Designing a minibinder against a bacterial DUF1801 domain-containing protein

The starting design is a 94-residue minibinder that lays its third helix against a largely helical face of the target.

Target sequence: MPESYIDSLRAVESAMRFAPPDMLEILLEVRSIALGVKPDAAQRIRRTGITLFDPRKGGTITGGICFVDILEGFVRVRFGRGVFLDDPKELLRGKQKYMRYLNIHSFSDAPWEDLESVIRESAMLDESVVRNSPLWPVHTRKGRGTQ

Starting binder: NNLSERFNPIVTDKSGKRYLSVKNYALTPEEAKKFLREERPPPEVRKKIYQLARKLFEGKITRKEAEKELKAILKAAGIEISDEQAKGVIDALE

The predicted pose of the binder on its target:
């Protein structure tokens, strides 16, 4: 198994063939940033996008770095634990308890350097920071603890 | 010299010219991926590489044409690579 947890750029391009070329370029750049931040990240191709995750932490949820989806007119980058990320530029949006996201509408206007910082924060997020947060349930079971 | 210094693939010489520090051998697939992932060209350069890759994947250019175009894209950005390194980067796109 070569870098068996990472699909090639050809495989990603083929899976995302439904997408306009400019949206695919944005997805590929987010992918490139994530792999630059975490070179040993694993990748999972989904119907409308990809997930980058740290396989040493677990699957796509526990080890999730970002979820990248091509939508109509933009690429969405989701961070499952986005509420815990340092985001001084206030790039992230969303009202969910934990998940946050950024929509990218054009390659040339995208805040690539600031996005890299957020992706790095997500990749480096320590479970102790999450467990010690008042935003996280004590028992880690869904639907228990504070909301 | 430690291993991390030997694997920093982009070096600027005294005249300001940038080139891959790995010389005199073909890149392995892992080294080519490291170049694409860790010592990445700027986003504007990477966008051109994505566009090049699409032409290759669509069969509009051959692999040799893609290797030549890659070298030109990188040279315009101040990054010189050998023919063997260009082949390795193109292989890594596959």
């Amino acid at each position: 198994m070569p870098e068996s947890y990472i699909d090639s750029l050809r495989a990603v391009e083929s899976a995302m063939r439904f997408a306009p070329p400019d949206m695919l370029e944005i997805l590929l750049e987010v992918r490139s940033i994530a792999l630059g931040v975490k070179p040993d990240a694993a990748q999972r191709i989904r119907r409308t996008g990809i997930t980058l995750f740290d396989p040493r932490k677990g699957g796509t949820i526990t080890g999730g770095i970002c979820f990248v989806d091509i939508l109509e007119g933009f690429v969405r980058v989701r961070f499952g634990r986005g509420v815990f990320l340092d985001d001084p530029k206030e790039l992230l949006r969303g009202k969910q308890k934990y998940m946050r996201y950024l929509n990218i509408h054009s390659f040339s206007d995208a805040p690539w350097e600031d996005l890299e910082s957020v992706i790095r924060e997500s990749a480096m997020l320590d479970e102790s920071v999450v467990r010690n947060s008042p935003l996280w349930p004590v028992h880690t079971r869904k639907g228990r603890g504070t909301q | 010299n430690n291993l991390s210094e030997r694997f920093n693939p982009i070096v600027t010489d005294k005249s300001g010219k940038r080139y891959l520090s790995v010389k005199n051998y073909a890149l392995t697939p892992e080294e080519a991926k490291k170049f694409l992932r860790e010592e990445r060209p700027p986003p504007e350069v990477r966008k051109k590489i994505y566009q090049l890759a699409r032409k290759l994947f669509e069969g509009k250019i051959t692999r040799k044409e893609a290797e030549k175009e890659l070298k030109a894209i990188l040279k315009a950005a101040g990054i010189e690579i050998s023919d063997e390194q260009a082949k390795g980067v193109i292989d890594a796109l596959e």

On that helix, Pro43 rests against target Phe107 and Trp112, Tyr50 against target Leu9, Glu25, Leu28 and Glu29, and Phe57 against target Leu9, Arg10 and Glu13. Binder Arg46 pairs with target Glu29, while binder Lys47, Gln51 and Arg54 surround target Glu25. The binder's tail, Leu93 and Glu94, hydrogen-bonds to the target from Ser8 to Arg10.

All structures and outcomes here are computed, with each effect resting on a prediction model's interface score. Every mutant carries binder substitutions and is compared with the working design, the best so far.

What do K33Q and F57L do together? Predicted binding is far weaker. Gln33 reaches target Ser4 and Ile6, but Leu57 keeps only target Glu13 of the ring's three partners, and the tail loses bonds to target Ser8 and Arg10. The smaller side chain may support this end of the interface poorly.

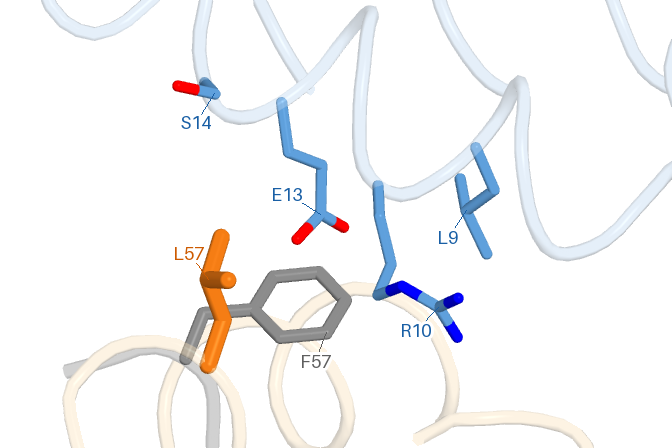
F57L beside target Leu9, Arg10 and Glu13, with the old side chain gray, the new one orange and target residues blue. In every panel, a dashed line is a polar contact in that particular model; a bond that most other predictions lack is treated as absent in the text.

How does E30K with K47S fare? It is far inferior by the score. Position 30 has no steady contact either way, and Ser47 still touches target Phe107 and hydrogen-bonds to target Glu25. Losing length and positive charge beside that glutamate could matter, but the contacts do not explain so large a drop.

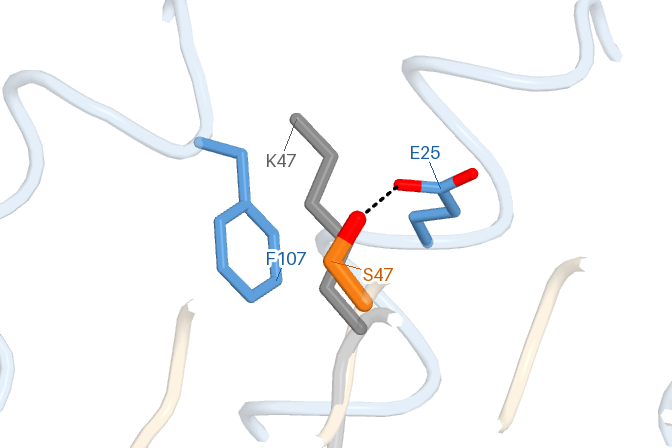
K47S with target Glu25 and Phe107.

What follows from E38T, R46A and Y50F? Predicted binding is about the same, so the working design stays. Thr38 leaves target Pro39, Ala46 gives up the salt bridge to target Glu29, and Phe50 loses tyrosine's hydrogen bonds while keeping all four packing partners. The pose shifts, and binder Arg40 takes over the pairing with Glu29. The ring at position 50 seems to matter more than its hydroxyl.

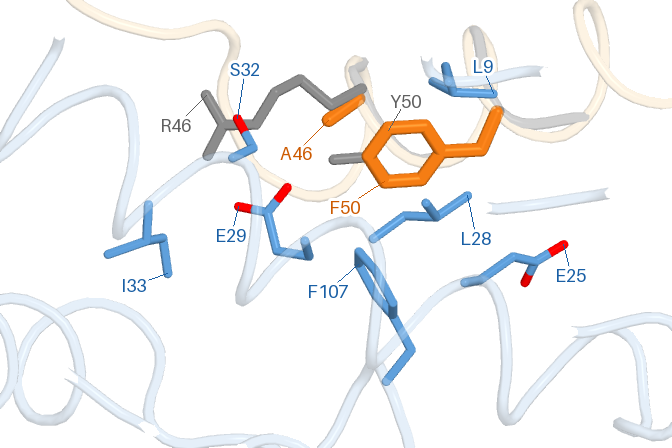
Y50F and R46A near target Leu9, Glu25, Leu28 and Glu29.

What about P43I, Q51F and R54Q? This mutant is far inferior by the score and cannot be placed reliably. It removes two polar partners of target Glu25 and alters the residue facing target Phe107 and Trp112, any of which might be responsible.

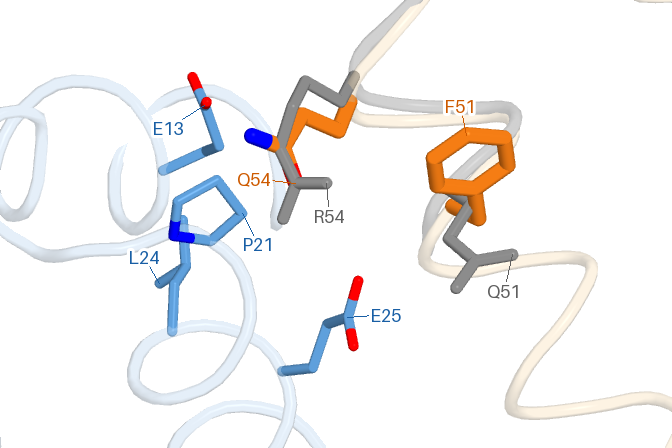
R54Q and Q51F, overlaid on the earlier pose near target Pro21 and Glu25.

Where do K33E and R54Y lead? Predicted binding is weaker. Glu33 makes no steady contact. Tyr54 packs against target Glu13, Leu24, Glu25 and Leu28, but arginine's salt bridge to Glu25 is gone, suggesting that extra packing does not replace charge here.

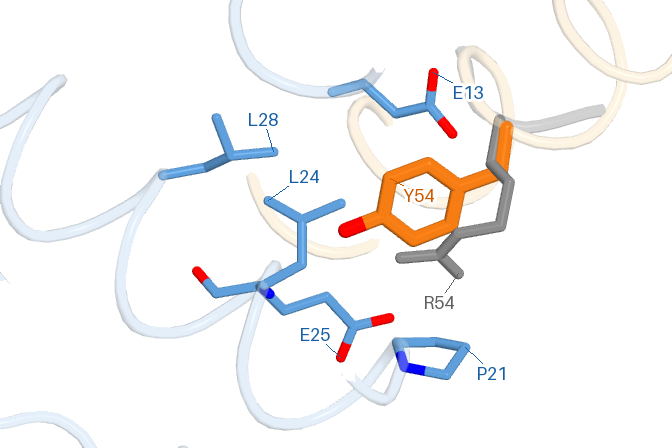
R54Y among target Glu13, Leu24, Glu25 and Leu28.

How do E38D, R54A and E94L compare? The mutant is inferior by the score. Each new side chain only grazes the target, and the salt bridges to target Glu25 and Arg10 disappear. Binder Leu93 also loses its backbone bond to Arg10, so the cost may be shared between helix and tail.

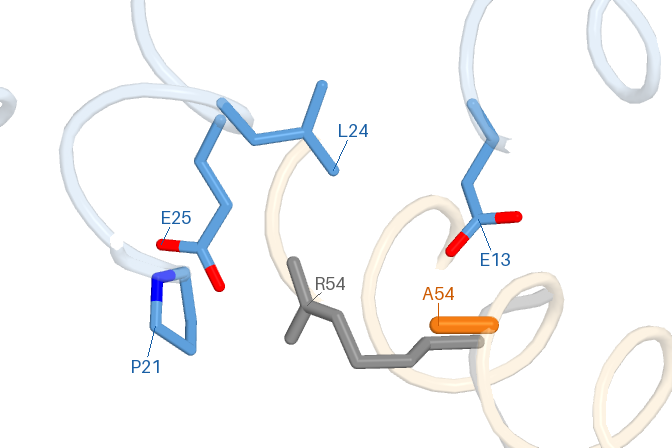
R54A near target Glu13, Pro21 and Glu25.

What happens with Y50M and F57Q? Predicted binding is much weaker, with no dependable pose. Both aromatic rings that covered target Leu9 are gone, and flexible chains probably cannot supply the same broad surface.

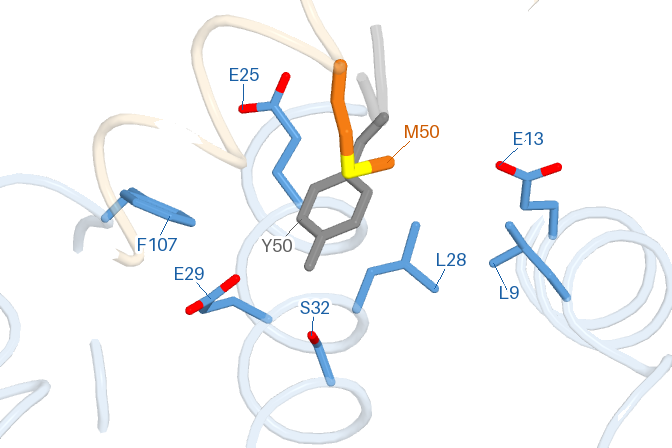
Y50M with target Leu9, Glu25, Leu28 and Glu29.

What comes of E38K, F57L and E94G? The result is far inferior by the score. Lys38 has no steady partner, Leu57 packs only against target Arg10, and Gly94 cannot form a salt bridge with it. The pose moves, and binder Arg40 parts from target Glu116. Leucine again covers less than phenylalanine, though it is not tested alone.

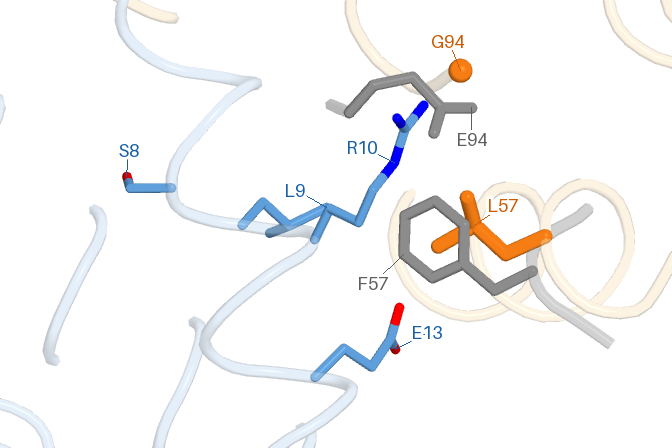
F57L and E94G beside target Ser8, Leu9, Arg10 and Glu13.

How does the set E38R, P43Y and Y50N perform? Predicted binding is far weaker, and the binder's placement is uncertain. Small, polar asparagine is unlikely to replace a ring against target Leu9 and Leu28, and Tyr43 may crowd target Phe107 and Trp112.

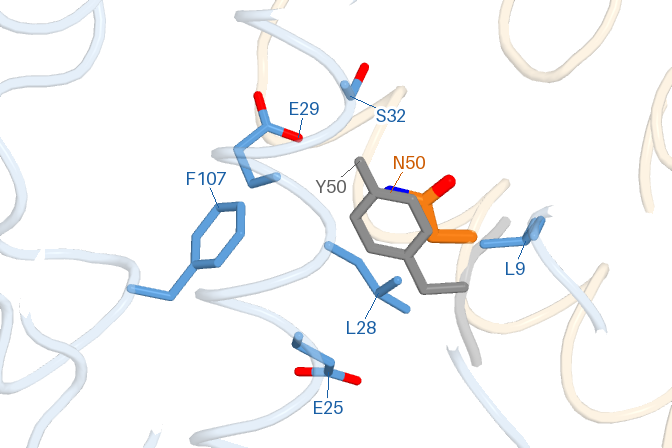
Y50N near target Leu9, Glu25, Leu28 and Glu29.

What is the effect of Y50L, R54E and L93Y? The mutant is far inferior by the score, without a trustworthy pose. Besides removing the central ring and enlarging a tail residue, it puts a negative charge where arginine paired with target Glu25, which probably causes repulsion.

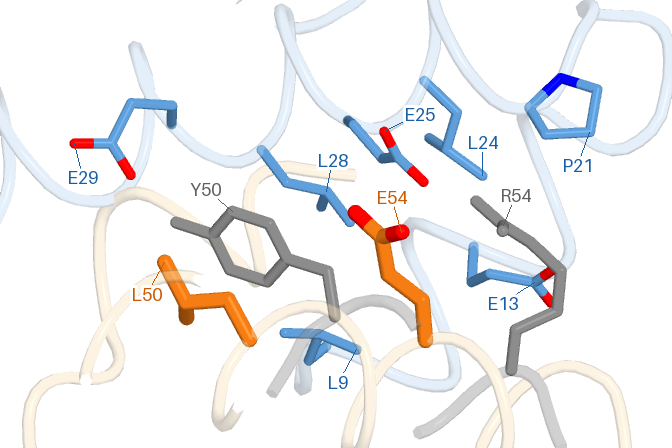
Y50L and R54E, overlaid on the earlier pose near target Leu9, Glu25 and Leu28.

What do R40Y and K47R bring? Predicted binding is stronger, and this becomes the working design. Tyr40 has no steady contact, giving up the salt bridge to target Glu116. Arg47 keeps lysine's packing against target Glu25 and Phe107 and adds a salt bridge to Glu25, while binder Tyr50 gains a hydrogen bond to target Ser32. These new bonds may help, but the two substitutions cannot be credited separately.

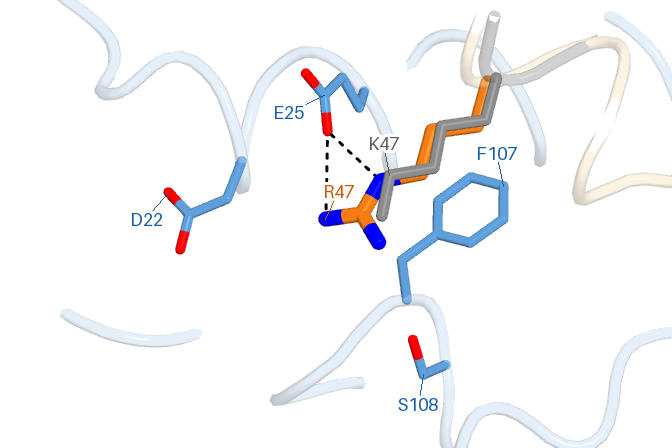
K47R with target Glu25 and Phe107.

How do R37K, R46E and F57H affect this design? Predicted binding is far weaker, and no convincing pose emerges. Arg37 hardly touched the target. Likelier causes are Glu46 facing the like-charged target Glu29, and a smaller, more polar ring at position 57.

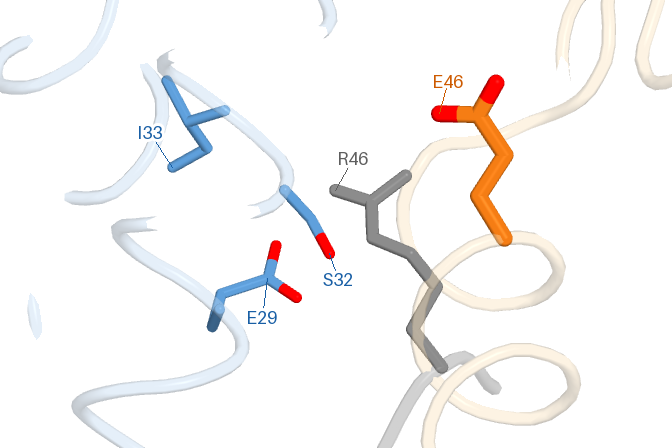
R46E, overlaid on the earlier pose near target Glu29, Ser32 and Ile33.

What results from E38D with R47Q? The mutant is about level by the score and is not kept. Asp38 merely brushes target Gly36. Gln47 trades the salt bridge for a hydrogen bond to target Glu25 and still packs against it and target Phe107. A long polar side chain appears sufficient, which cautions against attributing the previous gain to that salt bridge alone.

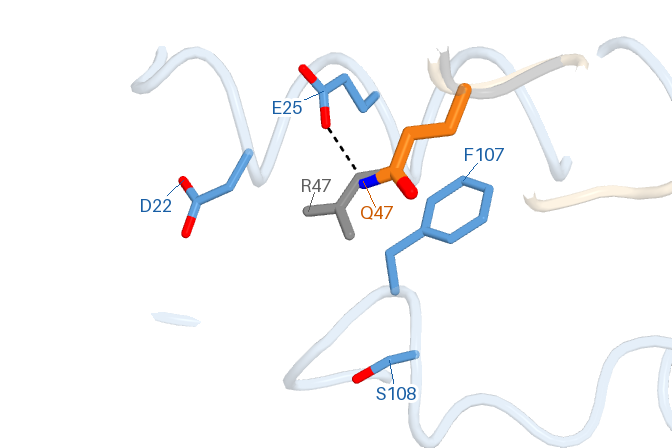
R47Q beside target Glu25 and Phe107.

What about combining E44Q, R46E and R47H? This is far inferior by the score, with no reliable placement. Position 44 was marginal, but the other substitutions remove salt bridges to target Glu29 and Glu25. Since alanine was tolerated at position 46 in an earlier mutant, repulsion from glutamate may matter more than the missing arginine.

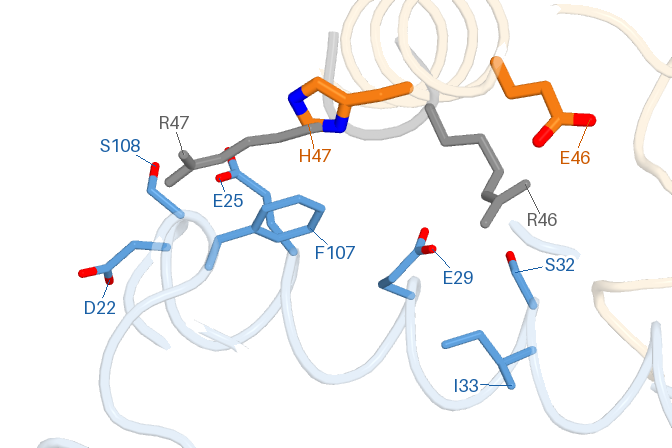
R47H and R46E, overlaid on the earlier pose near target Glu25, Glu29 and Phe107.

How do E39N and Q51Y turn out? Predicted binding is weaker. Asn39 only skims the target. Tyr51 keeps the hydrogen bond to target Glu25 and adds packing and a backbone bond at target Pro21, but binder Arg54 loses Pro21 and binder Tyr50 loses target Leu9. The larger ring may gain its contacts at its neighbors' expense.

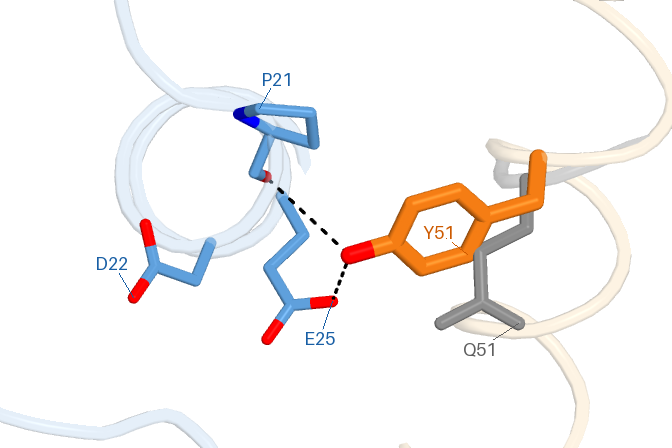
Q51Y with target Pro21, Asp22 and Glu25.

What do A53D and R54M produce? Predicted binding is much weaker, and the pose is unresolved. Aspartate brings charge close to hydrophobic target Leu9, while methionine cannot keep the salt bridge that Arg54 makes with target Glu13 in the working design. Both plausibly contribute.

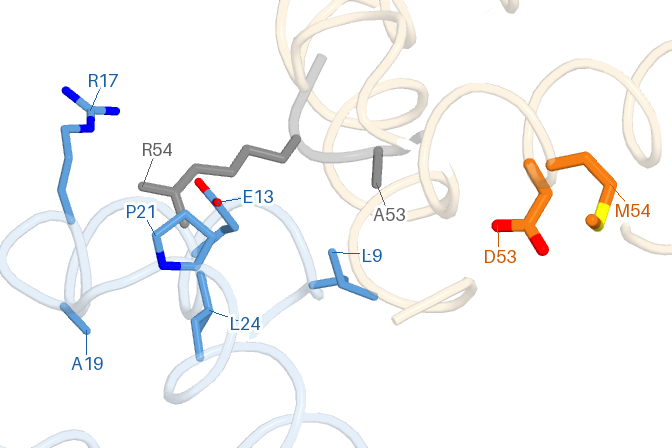
R54M and A53D, overlaid on the earlier pose near target Leu9, Glu13 and Pro21.

What changes with Y25N, L27P and E38V? The mutant is superior by the score and becomes the working design. None of these positions steadily touches the target before or after. The pose shifts, even bringing binder Glu58 near the like-charged target Glu13. The contacts do not explain the gain, which may be an indirect effect of binder shape.

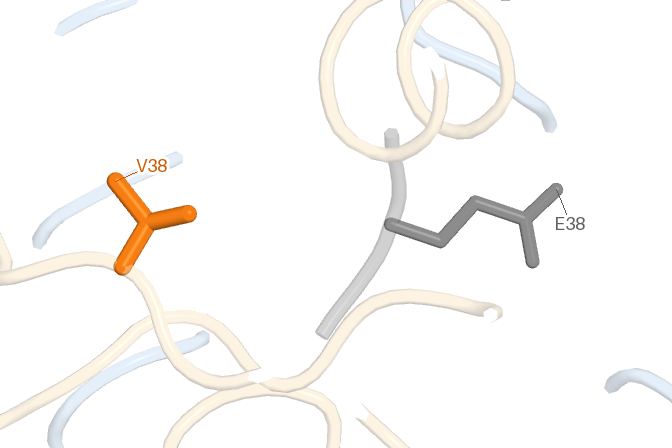
E38V, with the old binder overlaid on the new pose and no target residue close enough to draw.

How does F7T with A53Q fare? It is far inferior by the score. Position 7 stays off the interface and Gln53, like alanine, only grazes target Leu9, yet the pose moves and binder Tyr50 loses target Leu9 and Ser32. Either altered packing within the binder or added bulk at position 53 could be the cause.

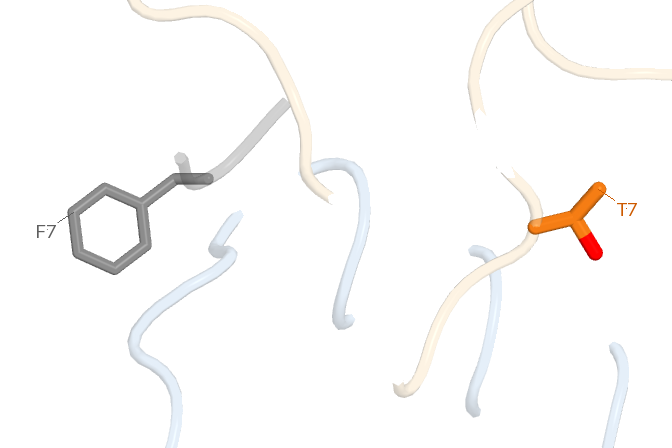
F7T, with the old binder overlaid on the new pose and no target residue within drawing range.

The best design overall carries Y25N, L27P, E38V, R40Y and K47R. It is superior to the start by the score, and its interface is confidently predicted.

Final binder: NNLSERFNPIVTDKSGKRYLSVKNNAPTPEEAKKFLRVEYPPPEVRRKIYQLARKLFEGKITRKEAEKELKAILKAAGIEISDEQAKGVIDALE

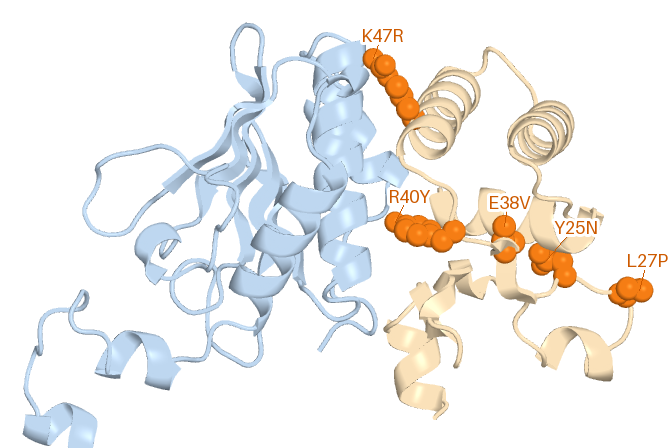
The final complex, with the target pale blue, the binder pale orange and side chains that differ from the start as orange spheres.

The predictions favor a binder helix with aromatic rings at positions 50 and 57, covering the target around Leu9 and Leu28. Tyrosine or phenylalanine serves at 50, and phenylalanine is preferred at 57. Facing the target's acidic Glu13, Glu25 and Glu29, they favor arginine at 54, arginine or glutamine at 47, glutamine at 51 and arginine at 46, although the latter can be spared. They also support keeping Pro43 against target Phe107 and Trp112, a small Ala53, and the Leu93 and Glu94 tail beside target Arg10.

Mutants with acidic residues at binder positions 46, 53 or 54, non-aromatic residues at 50 or 57, or large rings at 43 or 51 are all predicted to bind more weakly. Because every substitution is tested alongside others, these preferences remain inferences.